Designing a minibinder for YtxJ

The target is the bacillithiol system redox-active protein YtxJ, from Bacteroidota.

Target sequence: MNWRSLNSEGDLNDIIEDSHQHPQAILKHSTRCGISAMVKKRLELQWEAKNPKISIYILDLLANRELSNTIAQKFDIQHESPQLILLQNGVSTYHASHIGISSSAVAKHIQS

Starting binder sequence: DPNETPEQREVRRELEGVLAELNAGASVLMKRIKEIEADGSLSEEEKKRRVARVMAVIVALGVVYSRIRERLRRMAQ

The two are predicted to dock like this:
């Protein structure tokens, strides 16, 4: 599994545009948080098996506070850490935080 | 929170301290997972089995973490 980085509003705009072709996922991740590290690892273990056609990006919260705020405002999703946001057709169709984040939960929301 | 009573502030600070301890414990256990994965004496199947067991403990910490976060959200009215 290869994490793609989300580091700019340009990257975000590309992700939103690409979500019209196939689903896009964003993980807000803190490199100083053990719970965030656990969630990231859990996604890594099952992502390719559960979500092979979903592009996934990682947003480093320590380096990208303003971009994280932009995402929260744009999609009207209260910021959490860690947090997964699923984009389909230019909008958020699902989000989860902390232990609620799983590859299986994301897969369920592609089929609904 | 300007509407927070001194008692509510004390509870919030205590719960935030527990959250910090859960994160620290999770970080220690994540380090243990990295050590297992780097252990050249273990087969890939043994690594997977041992990682799964440590991961289960971290997930349990994550459940407690999430419940405390939920309580803190309810307290912040």
């Amino acid at each position: 599994m290869n994490w793609r980085s989300l580091n700019s509003e340009g990257d975000l705009n590309d992700i939103i545009e690409d979500s019209h072709q196939h689903p896009q996922a964003i993980l807000k991740h803190s490199t100083r948080c053990g719970i965030s590290a656990m969630v990231k690892k859990r996604l890594e273990l099952q992502w390719e098996a559960k979500n092979p056609k979903i592009s996934i990006y990682i947003l480093d919260l320590l380096a990208n506070r303003e971009l994280s705020n932009t995402i929260a405002q744009k999609f009207d999703i209260q910021h959490e850490s860690p947090q997964l946001i699923l984009l389909q057709n230019g909008v958020s169709t699902y989000h989860a935080s902390h232990i609620g984040i799983s590859s299986s939960a994301v897969a369920k929301h592609i089929q609904s | 929170d300007p509407n927070e009573t001194p008692e509510q502030r004390e509870v919030r600070r205590e719960l935030e301290g527990v959250l910090a301890e859960l994160n620290a414990g999770a970080s220690v256990l994540m380090k243990r997972i990295k050590e297992i994965e780097a252990d050249g004496s273990l087969s890939e199947e043994e690594k997977k089995r041992r990682v799964a067991r440590v991961m289960a403990v971290i997930v349990a910490l994550g459940v407690v973490y999430s419940r405390i976060r939920e309580r803190l959200r309810r307290m912040a009215q």

Nothing here comes from a binding experiment: every structure and every outcome is a computed prediction.

1. What happens when the binder is changed from Glu37 to Lys, Val63 to Ile and Arg69 to Ala? Prediction: this mutant destabilizes the complex, so the starting design stays as the current lead. Glu37, in the binder's first helix, forms a salt bridge with target Lys41, and Lys puts two positive charges together instead. In the second helix, Ala69 gives up arginine's bridge to target Glu80 and most of its contact with His98. Ile63 fits more closely against target Ile99, but the electrostatic losses probably outweigh that gain.

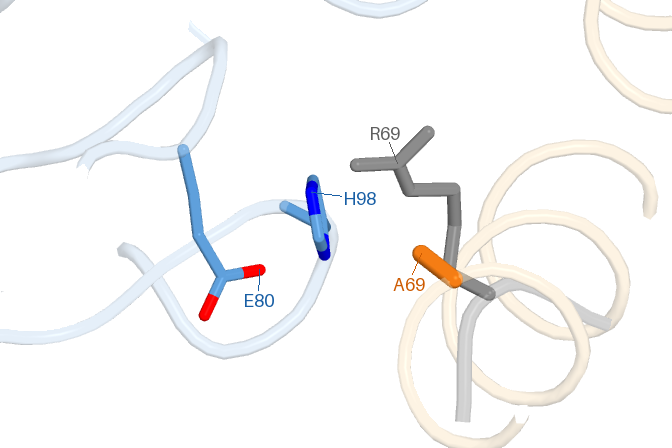
Arg69 to Ala beside target Glu80 and His98, with the old side chain gray, the new one orange and target residues blue. The close-ups each come from a single predicted structure, whose polar contacts are dashed; the description keeps to bonds found in a majority of the models.

2. What is the effect of Ala26 to Pro with Glu37 to Asp? Prediction: the effect is strongly negative, and the binder cannot be placed with confidence. In the current lead, Ala26 rests against target Gly34 and Ile35. Proline lacks the backbone NH that a helix uses for hydrogen bonding and may distort this stretch, while the shorter Asp may struggle to reach target Lys41. Either could be responsible.

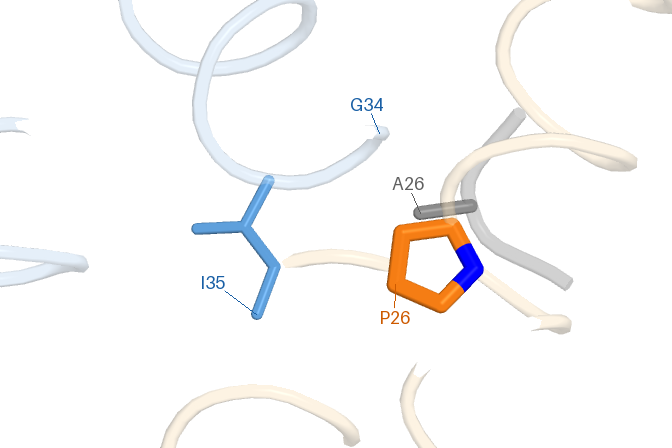
Ala26 to Pro, with target Gly34 and Ile35.

3. How does a mutant with Ala26 to Asp, Ser66 to Val and Arg73 to Leu fare? Prediction: the complex is greatly destabilized, with no reliable binding arrangement. Asp26 would bring a charge into the nonpolar contact with target Gly34 and Ile35, and Leu73 cannot replace arginine's salt bridge to target Glu80. Ser66 only grazes target His98 and Ile99, so the part played by Val is harder to judge.

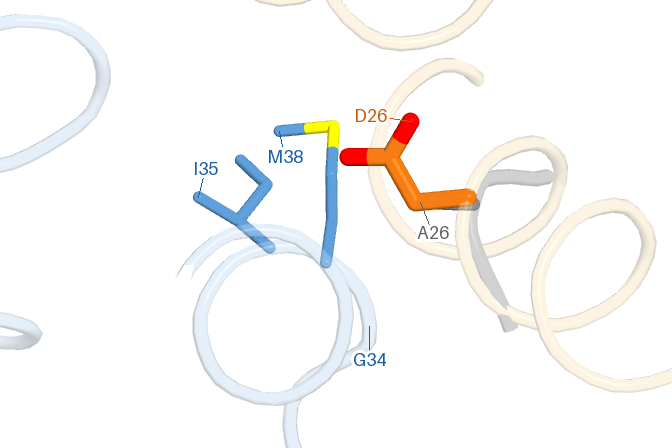
Ala26 to Asp, with target Gly34, Ile35 and Met38.

4. What follows from Asn23 to His, Met55 to Leu and Ile58 to Trp? Prediction: a large negative effect. His23 lies against target Ile35 but lacks asparagine's hydrogen bonds to the Gly34 and Ile35 backbone, and binder Ser27 loses its bond to Gly34 too. Leu55 leaves target Met38 while reaching Arg42 and Leu45. Trp58 spans target Ile35 and Met38, and binder Leu29 and Ile33 also meet Met38. The added packing apparently cannot make up for the lost hydrogen bonds.

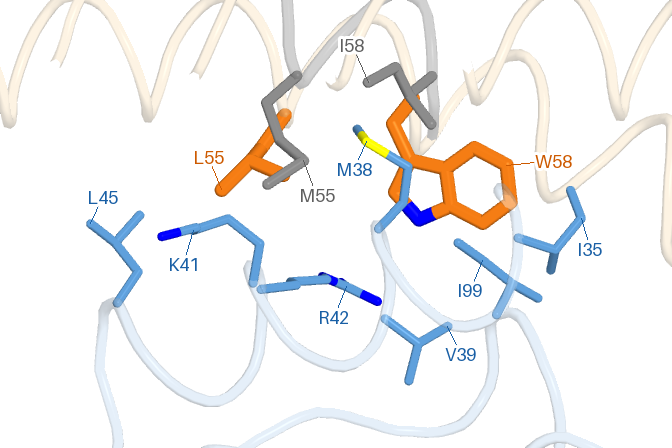
Met55 to Leu and Ile58 to Trp, with target Ile35, Met38, Lys41, Arg42 and Leu45 among the residues drawn.

5. What do Ala26 to Ser, Ile58 to Val and Arg73 to Glu do together? Prediction: they destabilize the complex. Ser26 keeps target Gly34 but loses Ile35, while Val58 still touches target Met38. Glu73 replaces the salt bridge to target Glu80 with a pair of nearby negative charges, a plausible source of the penalty. Binder Val59 and Tyr65 also lose their packing against target Ile99 and His98, respectively.

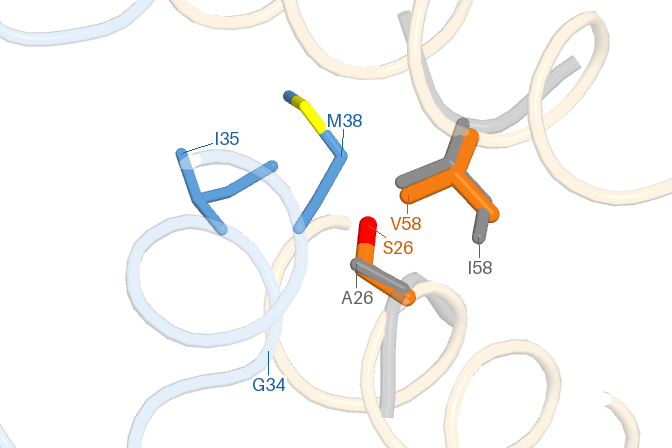
Ala26 to Ser and Ile58 to Val, with target Gly34, Ile35 and Met38.

6. What does Ile58 to Met do alone? Prediction: the effect is negative. Both side chains sit against target Met38, but in the mutant, binder Ser27 no longer hydrogen-bonds to the backbone of target Gly34. The longer side chain on the second helix may shift how the first helix settles on the target.

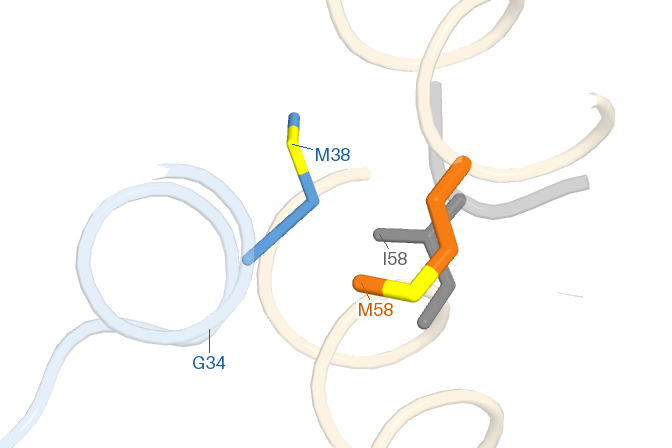
Ile58 to Met, with target Gly34 and Met38.

7. How does the complex respond to Met30 to Ile? Prediction: it is destabilized. From the binder's first helix, Met30 lies across Ala37, Met38 and Lys41 on a target helix. Ile reaches only the first two, and binder Ala26 loses contact with target Ile35. A long, flexible chain seems to suit this surface better than a shorter, branched one.

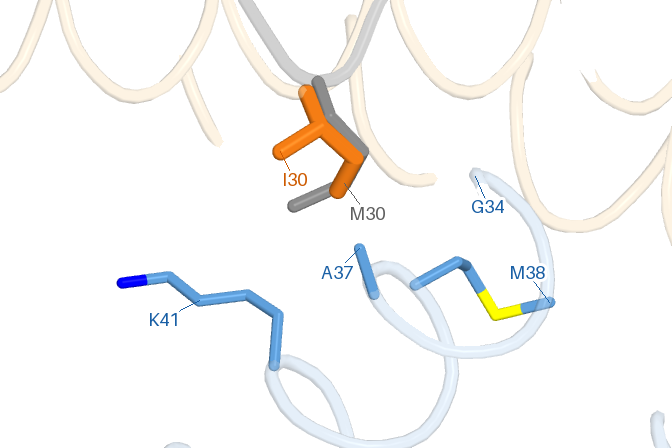
Met30 to Ile, with target Gly34, Ala37, Met38 and Lys41.

8. What happens with Glu37 to Asn? Prediction: this change has a negative effect. The salt bridge to target Lys41 disappears, and the shorter, neutral Asn finds no lasting partner. Because the change is made alone, it suggests that the charge pair contributes to predicted binding.

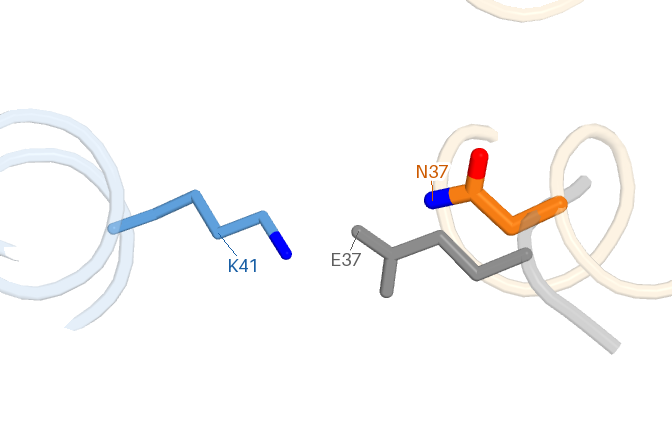
Glu37 to Asn, with target Lys41.

9. What comes of Asn23 to Asp, Ser27 to Thr and Ser66 to Glu? Prediction: stability is about the same, and the current lead is kept. Asp23 preserves the hydrogen bonds to the backbone of target Gly34 and Ile35 and adds contact with Cys33, but Thr27 loses serine's bond to Gly34. Glu66 hydrogen-bonds to target His98 and rests against it, while binder Tyr65 and Arg69 lose their packing there and Val59 loses target Ile99. Gains and losses appear to cancel.

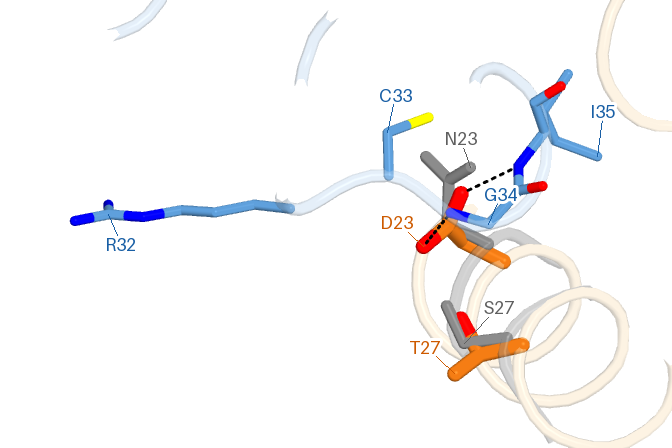
Asn23 to Asp and Ser27 to Thr, with target Arg32, Cys33, Gly34 and Ile35.

10. What is the result of Met55 to Tyr with Arg73 to Lys? Prediction: the pair strongly destabilizes the complex. Tyr55 keeps target Met38 but trades Lys41 for Arg42, and Lys73 still forms a salt bridge with target Glu80. These modest differences do not explain so large a loss, and neither change can be singled out.

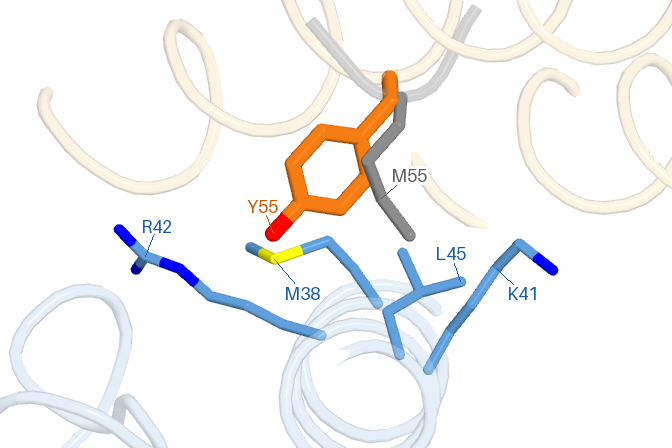
Met55 to Tyr, with target Met38, Lys41, Arg42 and Leu45.

11. How do Glu37 to Asp and Arg73 to Glu fare as a pair? Prediction: the effect is severely negative, and the binder's position becomes uncertain. Both residues form salt bridges in the current lead. Asp37 offers less reach toward target Lys41, and Glu73 would be expected to repel target Glu80, so two separate anchors may weaken at once.

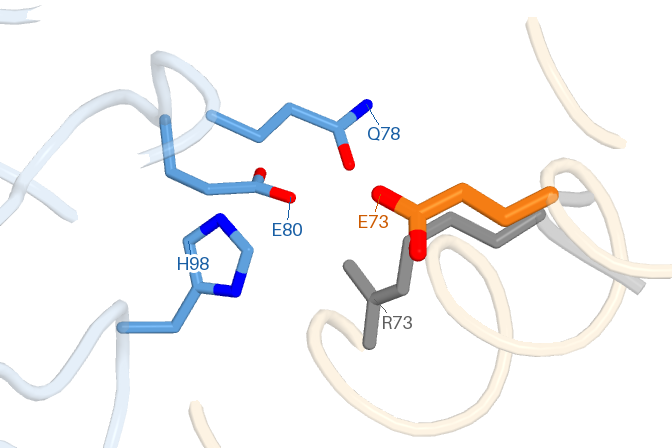
Arg73 to Glu, laid onto the current lead's pose, with target Gln78, Glu80 and His98.

12. What about Leu22 to Phe, Asn23 to Gln and Met55 to Ala? Prediction: this mutant is heavily destabilizing and yields no trustworthy model of the complex. Leu22 only brushes target Ile35, and Phe would add bulk there. The extra carbon in Gln23 could misplace the amide that bonds to the target backbone, while Ala55 is probably too short to cover target Met38 and Lys41 as Met does.

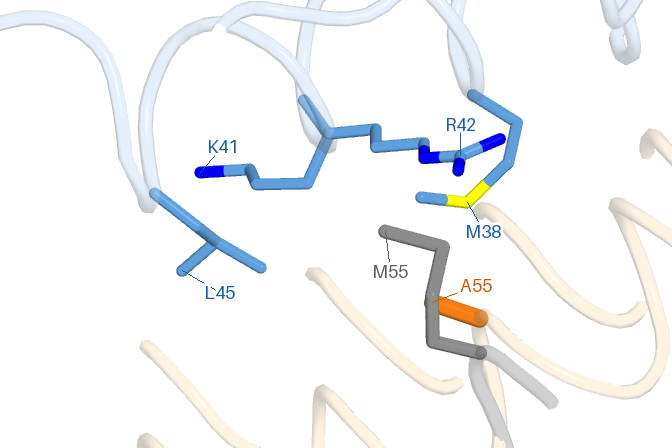
Met55 to Ala, with target Met38, Lys41, Arg42 and Leu45.

13. What is the effect of Leu19 to Ala with Val59 to Ile? Prediction: the complex is stabilized, and this mutant becomes the current lead. Val59 touches target Ile99, whereas Ile, one carbon larger, reaches Met38 as well. Position 19 makes no persistent target contact in either form. Fuller hydrophobic packing at 59 is the likelier explanation, though it is not tested alone. The gain comes even though binder Arg69 loses its salt bridge to target Glu80.

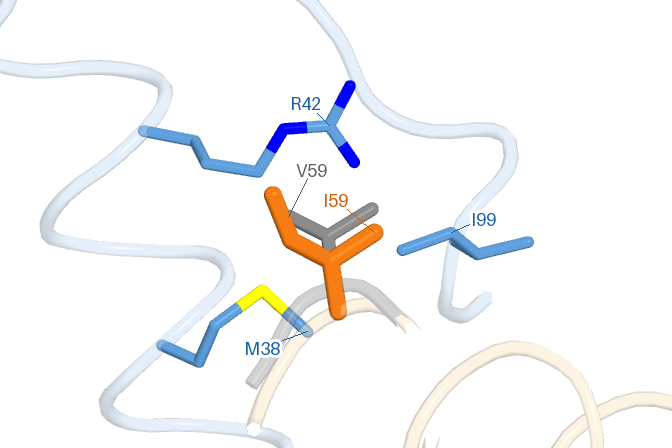
Val59 to Ile, with target Met38, Arg42 and Ile99.

14. What does Ile58 to Ala do? Prediction: the effect is positive, and Ala58 joins the current lead. Alanine's single methyl group still meets target Met38, so the contacts alone do not explain the gain. Together with the result for Met58, it suggests that space is limited here and a small residue lets the helix settle more comfortably.

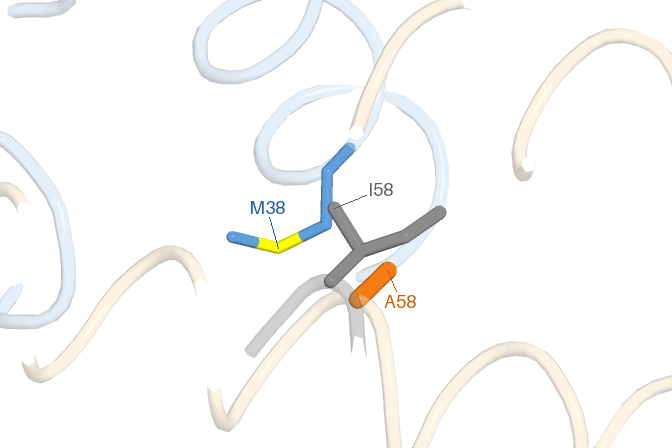
Ile58 to Ala, with target Met38.

15. How does Glu37 to Trp affect the complex? Prediction: it destabilizes it. The large, uncharged ring makes only glancing contact with target Lys41, where Glu forms a salt bridge. As with Asn37, the lost charge pair is the likely cause, and bulk does not compensate.

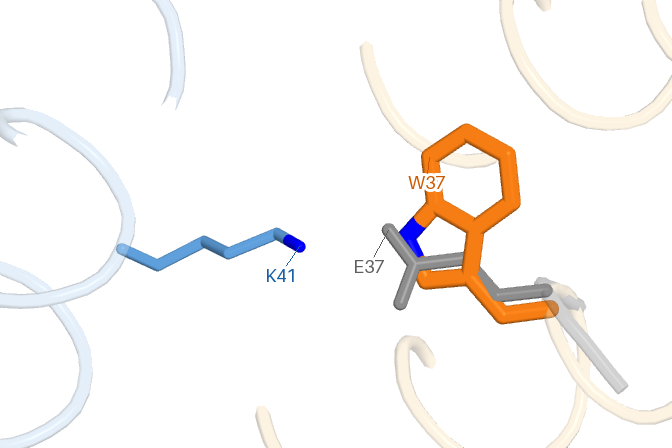
Glu37 to Trp, with target Lys41.

16. What follows from Asp1 to Pro, Val64 to Pro and Ser66 to Thr? Prediction: together they stabilize the complex, and all three pass into the current lead. By now Ser66 rests against target Ile99; Thr also contacts His98 and hydrogen-bonds to the Ile99 backbone. Binder Arg73 gains contact with target Gln78, and Ile59 renews its contact with Met38. Neither position 1 nor 64 holds a target contact before or after. Thr66 offers the most direct explanation, but Pro64 could also help by reshaping the second helix.

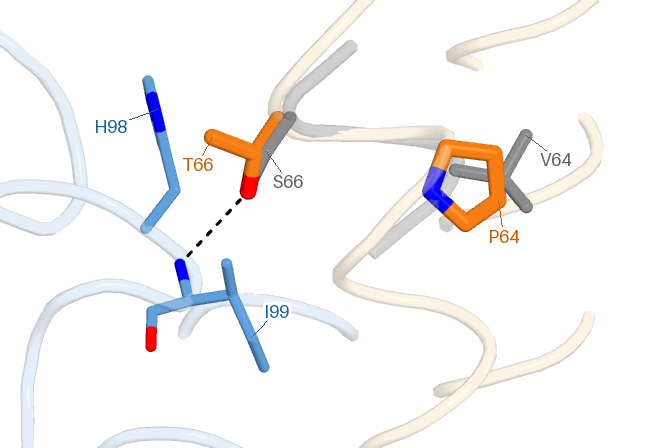
Ser66 to Thr and Val64 to Pro, with target His98 and Ile99.

17. What happens with Ser27 to Thr, Ala58 to Leu and Pro64 to Ile? Prediction: the overall effect is negative. Thr27 keeps the hydrogen bond to target Gly34 this time, Leu58 still touches target Met38, and Ile64 stays clear of the target. However, binder Ile59 loses target Met38 and Arg42. Renewed bulk at 58 or removal of the proline could shift the second helix in this way.

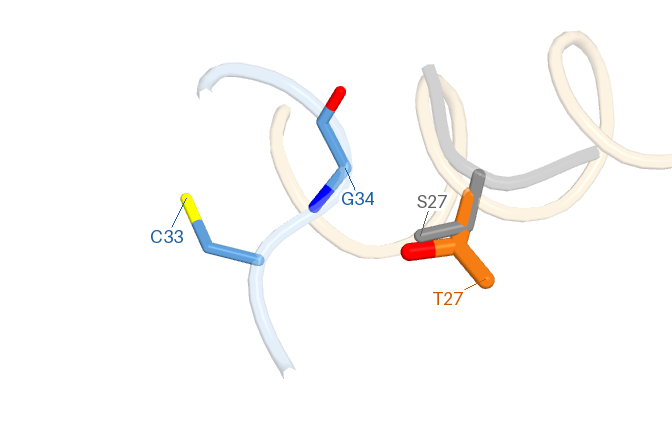
Ser27 to Thr, with target Cys33 and Gly34.

18. How does a mutant with Asn23 to Val, Ala58 to Leu and Arg73 to Gln fare? Prediction: the complex is sharply destabilized, and no dependable placement emerges. Valine's side chain cannot hydrogen-bond to the backbone of target Gly34 and Ile35, and neutral Gln cannot form a salt bridge with target Glu80. Leu58 also restores bulk beside target Met38. Any or all of these may contribute.

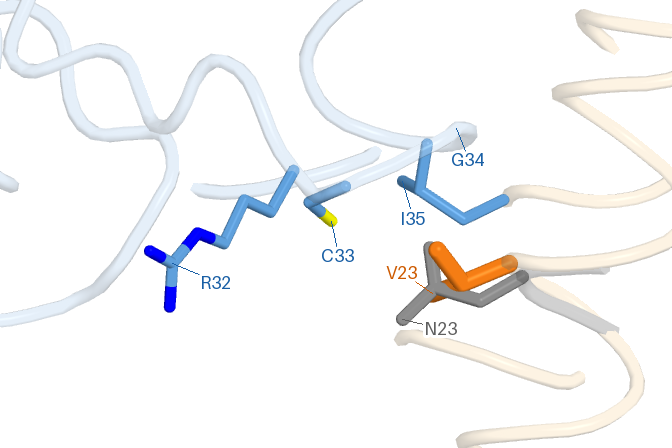
Asn23 to Val, laid onto the current lead's pose, with target Arg32, Cys33, Gly34 and Ile35.

19. What is the result of Gly62 to Met? Prediction: the effect is negative. Gly62 only skims target Ile35, Met38 and Ile99, whereas Met presses against all three plus Val39, and binder Val63 gains target Ile99. Yet binder Ile59 loses target Met38 and Ile99, and Ser27 loses its hydrogen bond to target Gly34. The new side chain may act as a wedge, making its own contacts at the expense of others.

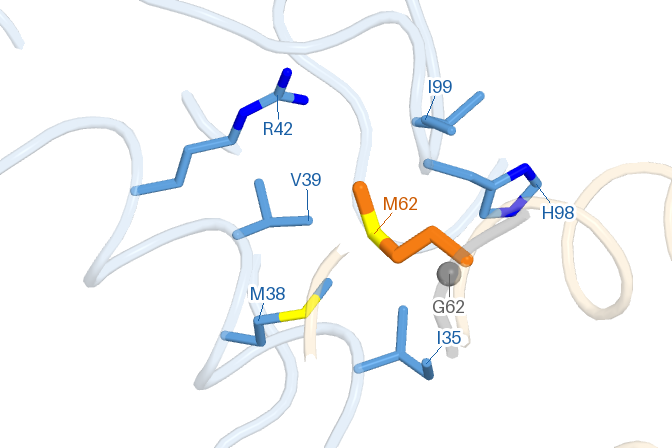
Gly62 to Met, with target Ile35, Met38, Val39, Arg42, His98 and Ile99.

The best design overall is mutant 16, which carries Asp1 to Pro, Leu19 to Ala, Ile58 to Ala, Val59 to Ile, Val64 to Pro and Ser66 to Thr. It is predicted to form a far more stable complex than the starting design, and its interface is modelled with confidence.

Final binder sequence: PPNETPEQREVRRELEGVAAELNAGASVLMKRIKEIEADGSLSEEEKKRRVARVMAVAIALGVPYTRIRERLRRMAQ

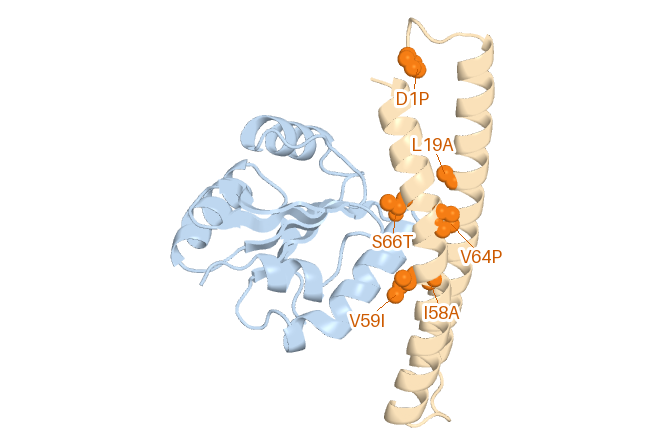
The whole final complex, with the target pale blue, the binder pale orange and side chains that differ from the start as orange spheres.

For this target, the predictions favor a close hydrophobic fit around its Ile35, Met38 and Ile99, flanked by polar anchors. On the binder's first helix, they favor Asn23 and Ser27 for hydrogen bonds to the target backbone around Gly34, with Asp23 a possible alternative. They also favor small Ala26, long and flexible Met30, and acidic Glu37 opposite target Lys41.

On the binder's second helix, the favored pattern is Met55 against target Lys41 and Arg42, Ile59 spanning target Met38 and Ile99, and very small residues at 58 and 62. Tyr65, Thr66 and Arg69 gather around target His98, with Thr66 bonding to the Ile99 backbone, while Arg73 pairs with target Glu80. Support is clearest at binder positions 30, 37, 58 and 62, where changes are tested singly.

The predictions argue against bulk at 58 or 62, removing the acid at 37, and placing like charges beside target Lys41 or Glu80. Less directly, they discourage Pro or polar residues at 26 and losing the backbone hydrogen bonds from 23. Extra contacts appear to be of little use when they displace the packing and hydrogen bonds already in place.